Scientist: The target is a bacterial SRPBCC family protein: MVKIESSLVINRPVEEVFAFVSNYENLPRWRSIALEVKKTTEGPSRVGTSYTGKFSFLGLPFEGVFEVIEHEPSRKCTIKTTTRPFPLETRYSFEPVENATRLTFVSEGSPGGFFKLAEPLVASMGKRLFEADLHNLKELLEAQAL

The starting minibinder is: QKRKLTEEEEEDFRLFIRFKRFLMEFVRRVIRRRLFGEEDEDDEFLLDDEEDEEIIEQIRRFLIKAERKFREIFERALQ

Co-folded model of the target and the binder:
């Protein structure tokens, strides 16, 4: 099991942060691993909304489908994929702090096969990568370059 | 009697080669920073010397185990 958890404060209202983060077609704008993301179901994101995407994580390309499994406006949103080699569940939690937002990111997965040997390394490098992504998100949103 | 690699073994090996390339590039960037002190690329991924060194040690241990595992797989495939 690999678990990556990190948080930071974004100096924007919680409604704005949630709206941006929960629109997963925005992922390529701030997640370094996301190359392309497209919604494949109609309408705004909700539980059951599906996306396809192309990603590159730690040099490993993958593409596949992910699904929204939680969507609670301004509180939390969660996506899940079962794509090899790293099936993942990623949760974003939002907490208002005065006029700002504390965003907490938790990603969990269990690499299969030979990549179980890599779990400590994936956890260490993944955490470093995801923290940099969160800083990029903060800069993007605070500059109002949505 | 020879045995071929399974499809899963072949896929795992291809993914390992890509992952190894990524890991060696990280090591190269850490060494370049230490030797030359230059910032010739975005180095958001490089942190401080102690944290980077710990990841390099994890890389070394992983590569030893992974290369041994694939060596064993290939040796059985050639029997």
């Amino acid at each position: 099991m690999v678990k990556i958890e990190s948080s930071l404060v974004i100096n924007r209202p919680v409604e704005e942060v949630f709206a941006f983060v929960s629109n997963y077609e925005n992922l390529p704008r701030w997640r370094s691993i996301a190359l392309e993301v497209k919604k494949t179901t109609e309408g705004p994101s909700r539980v059951g909304t599906s996306y396809t995407g192309k990603f590159s994580f730690l040099g490993l390309p993958f593409e596949g489908v992910f699904e929204v499994i939680e969507h609670e406006p301004s509180r939390k949103c969660t996506i899940k994929t079962t794509t090899r080699p790293f099936p993942l569940e990623t949760r974003y939690s939002f907490e208002p702090v005065e006029n700002a937002t504390r965003l907490t990111f938790v990603s969990e997965g269990s690499p299969g096969g030979f990549f179980k040997l890599a779990e400590p390394l994936v956890a260490s490098m993944g955490k470093r990568l995801f923290e940099a992504d969160l800083h990029n998100l903060k800069e993007l949103l605070e500059a109002q370059a949505l | 009697q020879k045995r071929k690699l399974t499809e899963e073994e072949e896929e795992d090996f291809r993914l390992f080669i890509r992952f190894k390339r990524f890991l060696m590039e990280f090591v190269r960037r850490v060494i370049r920073r230490r030797l030359f002190g230059e910032e010739d690329e975005d180095d958001e991924f490089l942190l401080d010397d102690e944290e980077d060194e710990e990841i390099i040690e994890q890389i070394r241990r992983f590569l030893i185990k992974a290369e041994r595992k694939f060596r064993e797989i290939f040796e059985r495939a050639l029997q």

Colleague: Every structure here is modelled, and every binding outcome is predicted rather than measured.

Scientist: With the starting design as our template, what does E8Y+E51Q+A66Y do?

Colleague: The modelled interface deteriorates sharply. Binder Tyr8 and Tyr66 rest against target Arg84 and Phe114 respectively, which their predecessors only grazed, while position 51 still just brushes target Arg128. These closer contacts don't explain the drop.

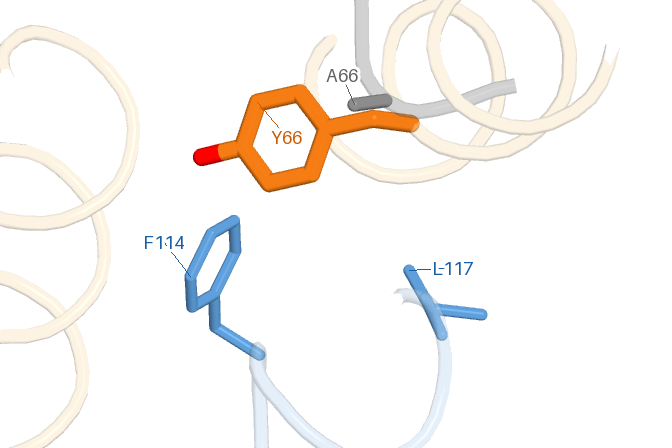
A66Y beside target Phe114 and Leu117, with the old side chain gray, the new one orange and target residues blue. Only one of the repeated predictions is pictured each time, with dashes for its possible hydrogen bonds; the text follows the consensus of the predictions, so the two can differ.

Scientist: What about L46N+L47E+F70G?

Colleague: It scores below the template. The binder's loop leucines hardly reached target Arg128, but its Phe70, in helix 2, lay against target Phe114. Glycine nearly erases that contact and may loosen the helix. Binder Phe62 also leaves Phe114, although binder Ile73 moves in.

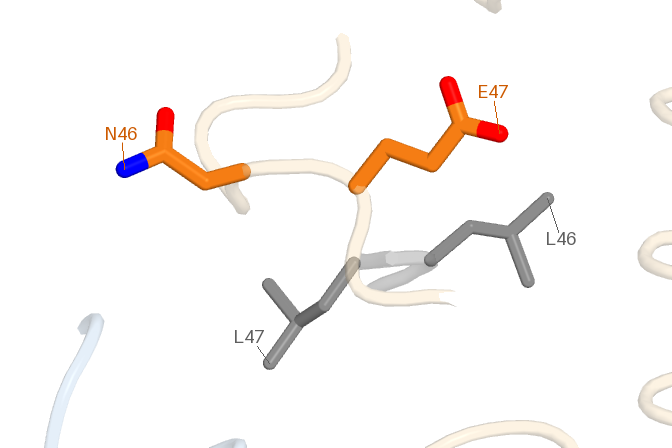
L46N+L47E, with the old binder overlaid on the new pose and no target residue near enough to draw.

Scientist: And L15N+E44P+F62V?

Colleague: The modelled interface improves, and this mutant becomes the template. In helix 1, binder Asn15 keeps target Leu60 but releases Pro85 and Phe115. Binder Val62 keeps target Ala118 and Leu121, giving up Phe114 and Leu117. The binder's Pro44 reaches target Leu129, where glutamate had no lasting contact, and its Asp12 gains a hydrogen bond to the target's Phe114 backbone. Smaller side chains may let the helices settle better, but no replacement is isolated.

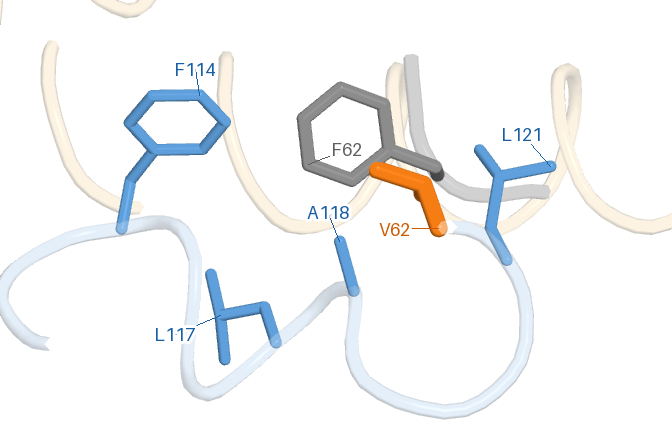
F62V with target Phe114, Leu117, Ala118 and Leu121.

Scientist: How does E8Y+R18L+F26V fare?

Colleague: It scores about level, so the template stays. Binder Tyr8 trades a salt bridge with target Arg84 for a hydrogen bond to the Gly113 backbone. Binder Leu18 keeps target Leu60 but not Pro61, and binder Val26 still meets target Met125. The salt bridge from binder Asp52 to target Arg128 also disappears, suggesting that neither charge pair is indispensable.

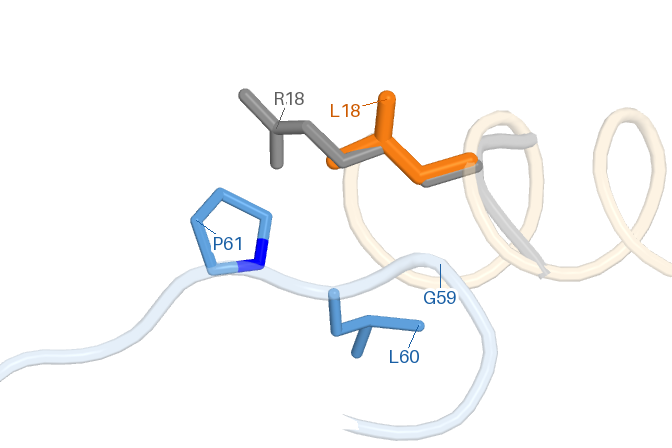
R18L with target Gly59, Leu60 and Pro61.

Scientist: What happens with F45W+K65I+K69W?

Colleague: The modelled interaction gets weaker. Binder Trp45 keeps phenylalanine's partners, while the binder's Ile65 settles on target Leu117 and its Trp69 adds target Gly113. However, binder Asp12, Arg18 and Ile55 each lose packing, so the extra bulk may disturb the fit elsewhere.

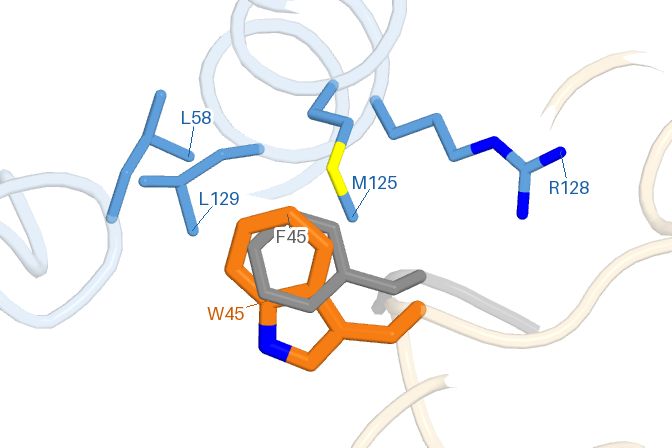
F45W with target Leu58, Met125, Arg128 and Leu129.

Scientist: And F26Y+F45L+K69R?

Colleague: The predicted result is essentially unchanged, and the template stands. Binder Tyr26 adds a hydrogen bond to target Arg128. Binder Leu45 leaves target Leu58 but holds Met125 and Leu129 and leans on Arg128, while binder Arg69 keeps lysine's partners. The added bond brings no net gain in this combination.

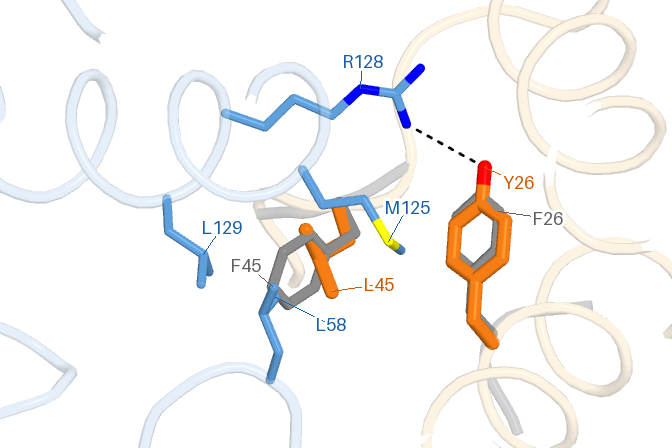
F45L+F26Y with target Leu58, Met125, Arg128 and Leu129.

Scientist: What does D12W+F22W+D52E do?

Colleague: This mutant scores far below the template. Binder Trp12 loses aspartate's hydrogen bond to the target's Phe114 backbone, and binder Glu52 loses the bridge to target Arg128, which binder Glu51 takes over. Binder Trp22 retains target Leu58, Gly59 and Met125, but its neighbours Phe19 and Leu23 lose packing. The larger rings may displace helix 1.

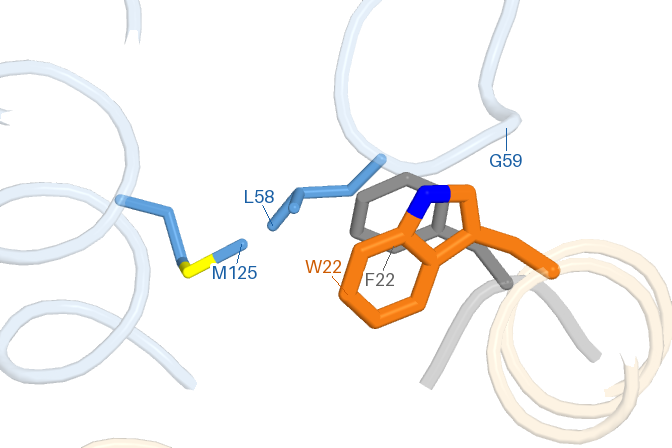
F22W with target Leu58, Gly59 and Met125.

Scientist: How about D12E+N15L+K20R?

Colleague: The modelled interface deteriorates. Binder Glu12 keeps the backbone hydrogen bond but no longer nestles against target Phe114, perhaps because it is too long. Binder Leu15 regains target Phe115, while the binder's Arg18 leaves target Leu60 and its position 20 remains unengaged.

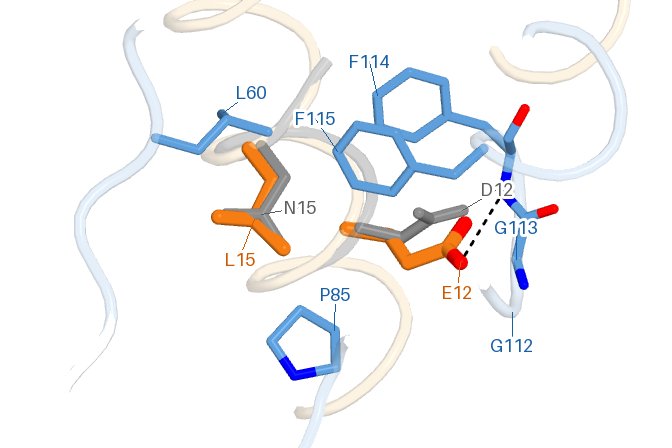
D12E+N15L with target Leu60, Pro85, Gly113, Phe114 and Phe115.

Scientist: And F16L+L23F+F26Y?

Colleague: It scores far lower, and the binder cannot be placed reliably. In the template, binder Phe16 meets target Phe114, and binder Leu23 meets target Leu121 and Met125. Since F26Y appeared earlier without net harm, suspicion falls on the lost ring at 16 or the added bulk at 23.

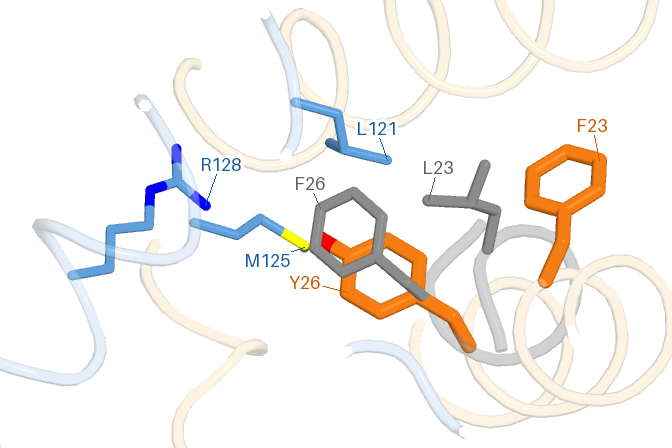
F26Y+L23F with target Leu121, Met125 and Arg128.

Scientist: What comes of D12N+F19L+F45E?

Colleague: A weaker modelled interaction. Binder Phe19 spanned target Leu58, Leu60, Phe114, Phe115 and Leu121, whereas leucine reaches only Phe114. Binder Asn12 loses the backbone hydrogen bond, and binder Glu45 puts a charge against the target's nonpolar Met125 and Leu129. Each could contribute.

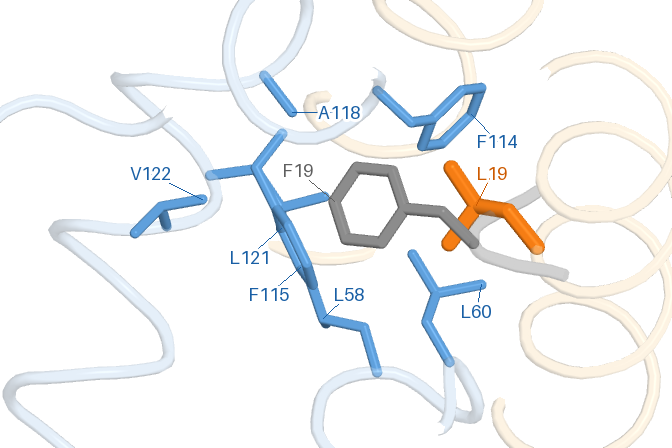
F19L with target Leu58, Leu60, Phe114, Phe115 and Leu121.

Scientist: And F19I+F22K+Q58M?

Colleague: The modelled interface deteriorates greatly, leaving the new contacts uncertain. The binder loses the rings that covered target Leu58 and its neighbours, and lysine brings charge to that oily patch. This plausibly matters more than replacing binder Gln58, which lay against target Leu121.

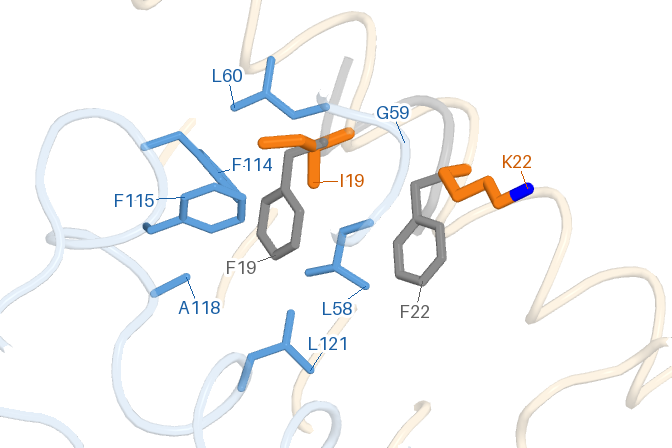
F19I+F22K with target Leu58, Gly59, Leu60, Phe114, Phe115 and Leu121.

Scientist: How does F16L+L23A+I59K do?

Colleague: It scores far below the template, with no trustworthy arrangement. Binder Leu23 and Ile59 both met target Leu121, so alanine may leave a cavity while lysine buries a charge. The binder also gives up the Phe16 ring beside target Phe114.

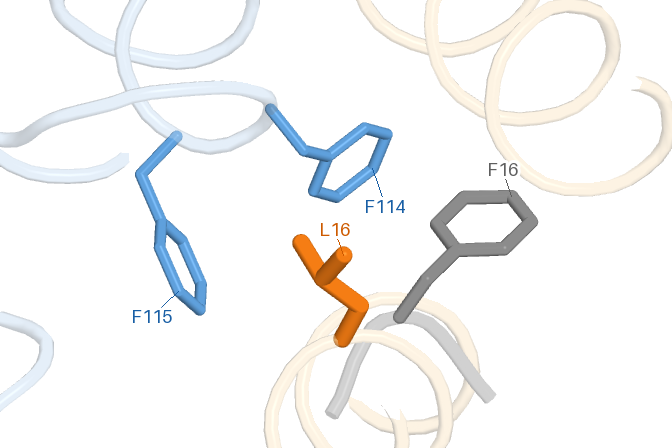
F16L with target Phe114 and Phe115.

Scientist: What about L23F+Q58W+I59M?

Colleague: The modelled interaction gets much weaker. These binder positions all bordered target Leu121, and the replacements are hydrophobic, so oiliness alone seems insufficient. Crowding is plausible, but the placement is too uncertain to show it.

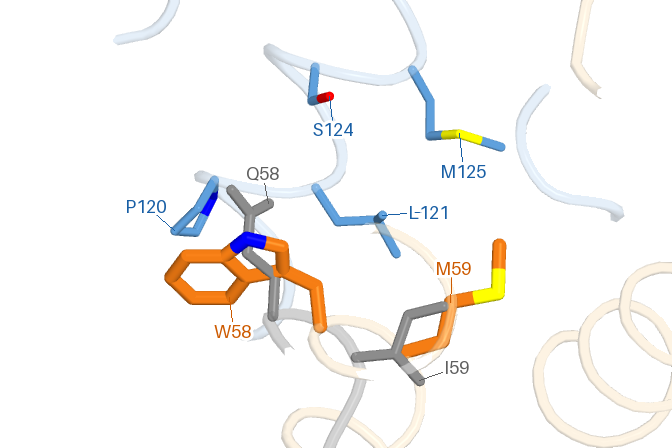
Q58W+I59M with target Pro120, Leu121, Ser124 and Met125.

Scientist: And F45L+D48N+K69Y?

Colleague: This mutant scores above the template and replaces it. Binder Tyr69 keeps target Phe114 and Leu117, which may suit a ring better than a charged lysine. Binder Leu45 releases target Leu58 but retains Met125, Leu129 and its own backbone's hydrogen bond to target Arg128. Binder Pro44 gains target Ala132, while position 48 stays unengaged. F45L also appeared in a level mutant, so it may not account for the gain alone.

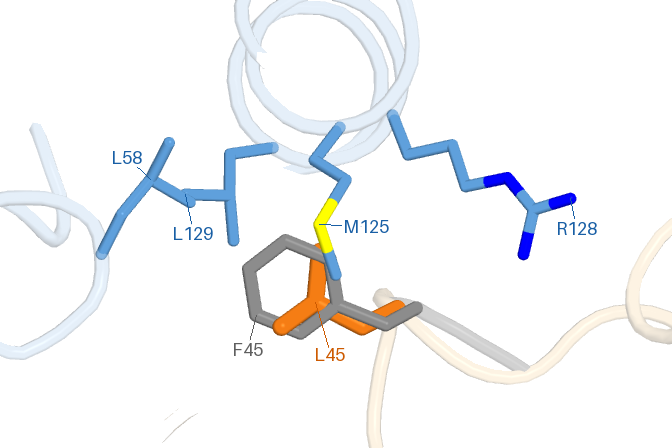
F45L with target Leu58, Met125, Arg128 and Leu129.

Scientist: What does L45Q+I59H+F70L do?

Colleague: The modelled interface deteriorates severely, and no dependable pose emerges. Binder Leu45 faced target Met125 and Leu129, and binder Ile59 faced target Leu121, surfaces probably ill suited to polar replacements. The binder's Phe70 ring beside target Phe114 goes too.

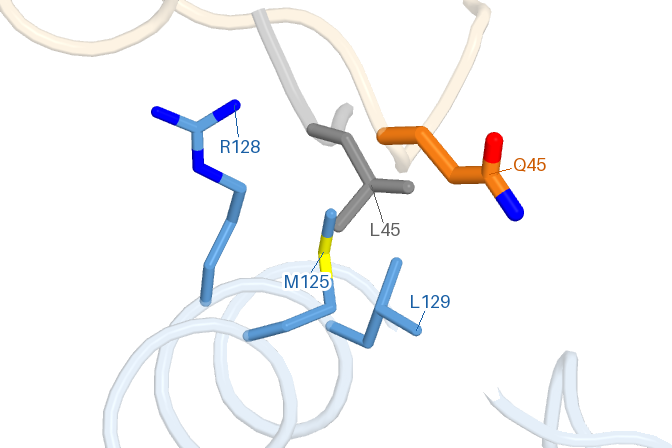
L45Q with target Met125, Arg128 and Leu129.

Scientist: And N15L+L45F+Y69K?

Colleague: Restoring these starting residues scores below the template. Binder Leu15 shifts from target Leu60 to Pro85, and binder Lys69 keeps target Leu117 but loses Phe114. Although binder Phe45 regains target Leu58, the binder's Glu8, Phe19 and Pro44 lose target Arg84, Leu60 and Ala132 respectively, which may outweigh it.

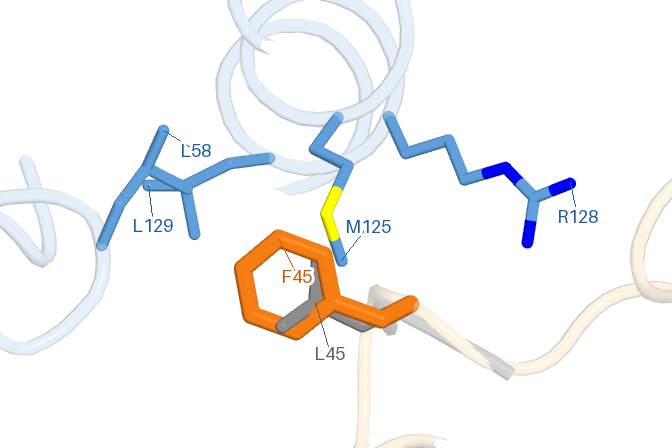
L45F with target Leu58, Met125, Arg128 and Leu129.

Scientist: Which design comes out best overall?

Colleague: The one carrying L15N+E44P+F45L+D48N+F62V+K69Y, which scores above the start and has a confidently predicted interface: QKRKLTEEEEEDFRNFIRFKRFLMEFVRRVIRRRLFGEEDEDDPLLLNDEEDEEIIEQIRRVLIKAERYFREIFERALQ

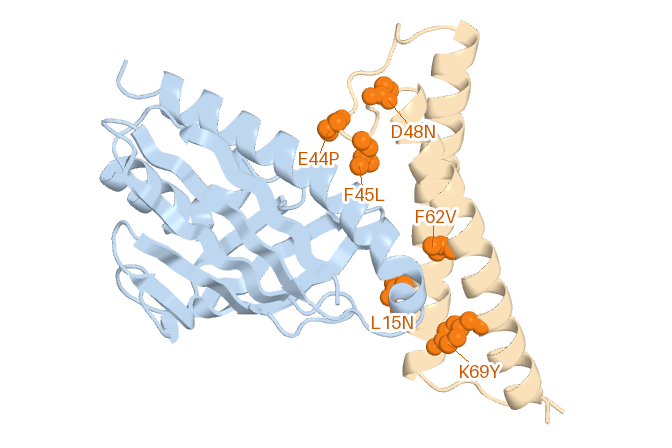
The final complex, with the target pale blue, the binder pale orange and side chains that differ from the start as orange spheres.

Scientist: So what does this target want from a binder?

Colleague: The predictions favor a closely fitted hydrophobic face, though grouped replacements blur individual credit. Binder Phe19 and Phe22 cover the patch around target Leu58, while binder Phe16, Tyr69 and Phe70 gather their rings around target Phe114. Target Leu121 appears to prefer aliphatic partners, the binder's Leu23, Ile55, Ile59 and Val62. Binder Phe26, Pro44 and Leu45 extend the cover over target Met125, Leu129 and Ala132.

Among polar residues, the favored design has binder Asn15 beside target Leu60 and binder Asp12 bonded to the target's Phe114 backbone. Salt bridges to target Arg84 and Arg128 look more negotiable. The predictions argue against shrinking the binder's rings at 16, 19 and 70, putting charge or bulk against target Leu121, making binder position 45 polar, or adding tryptophans where smaller residues already fit.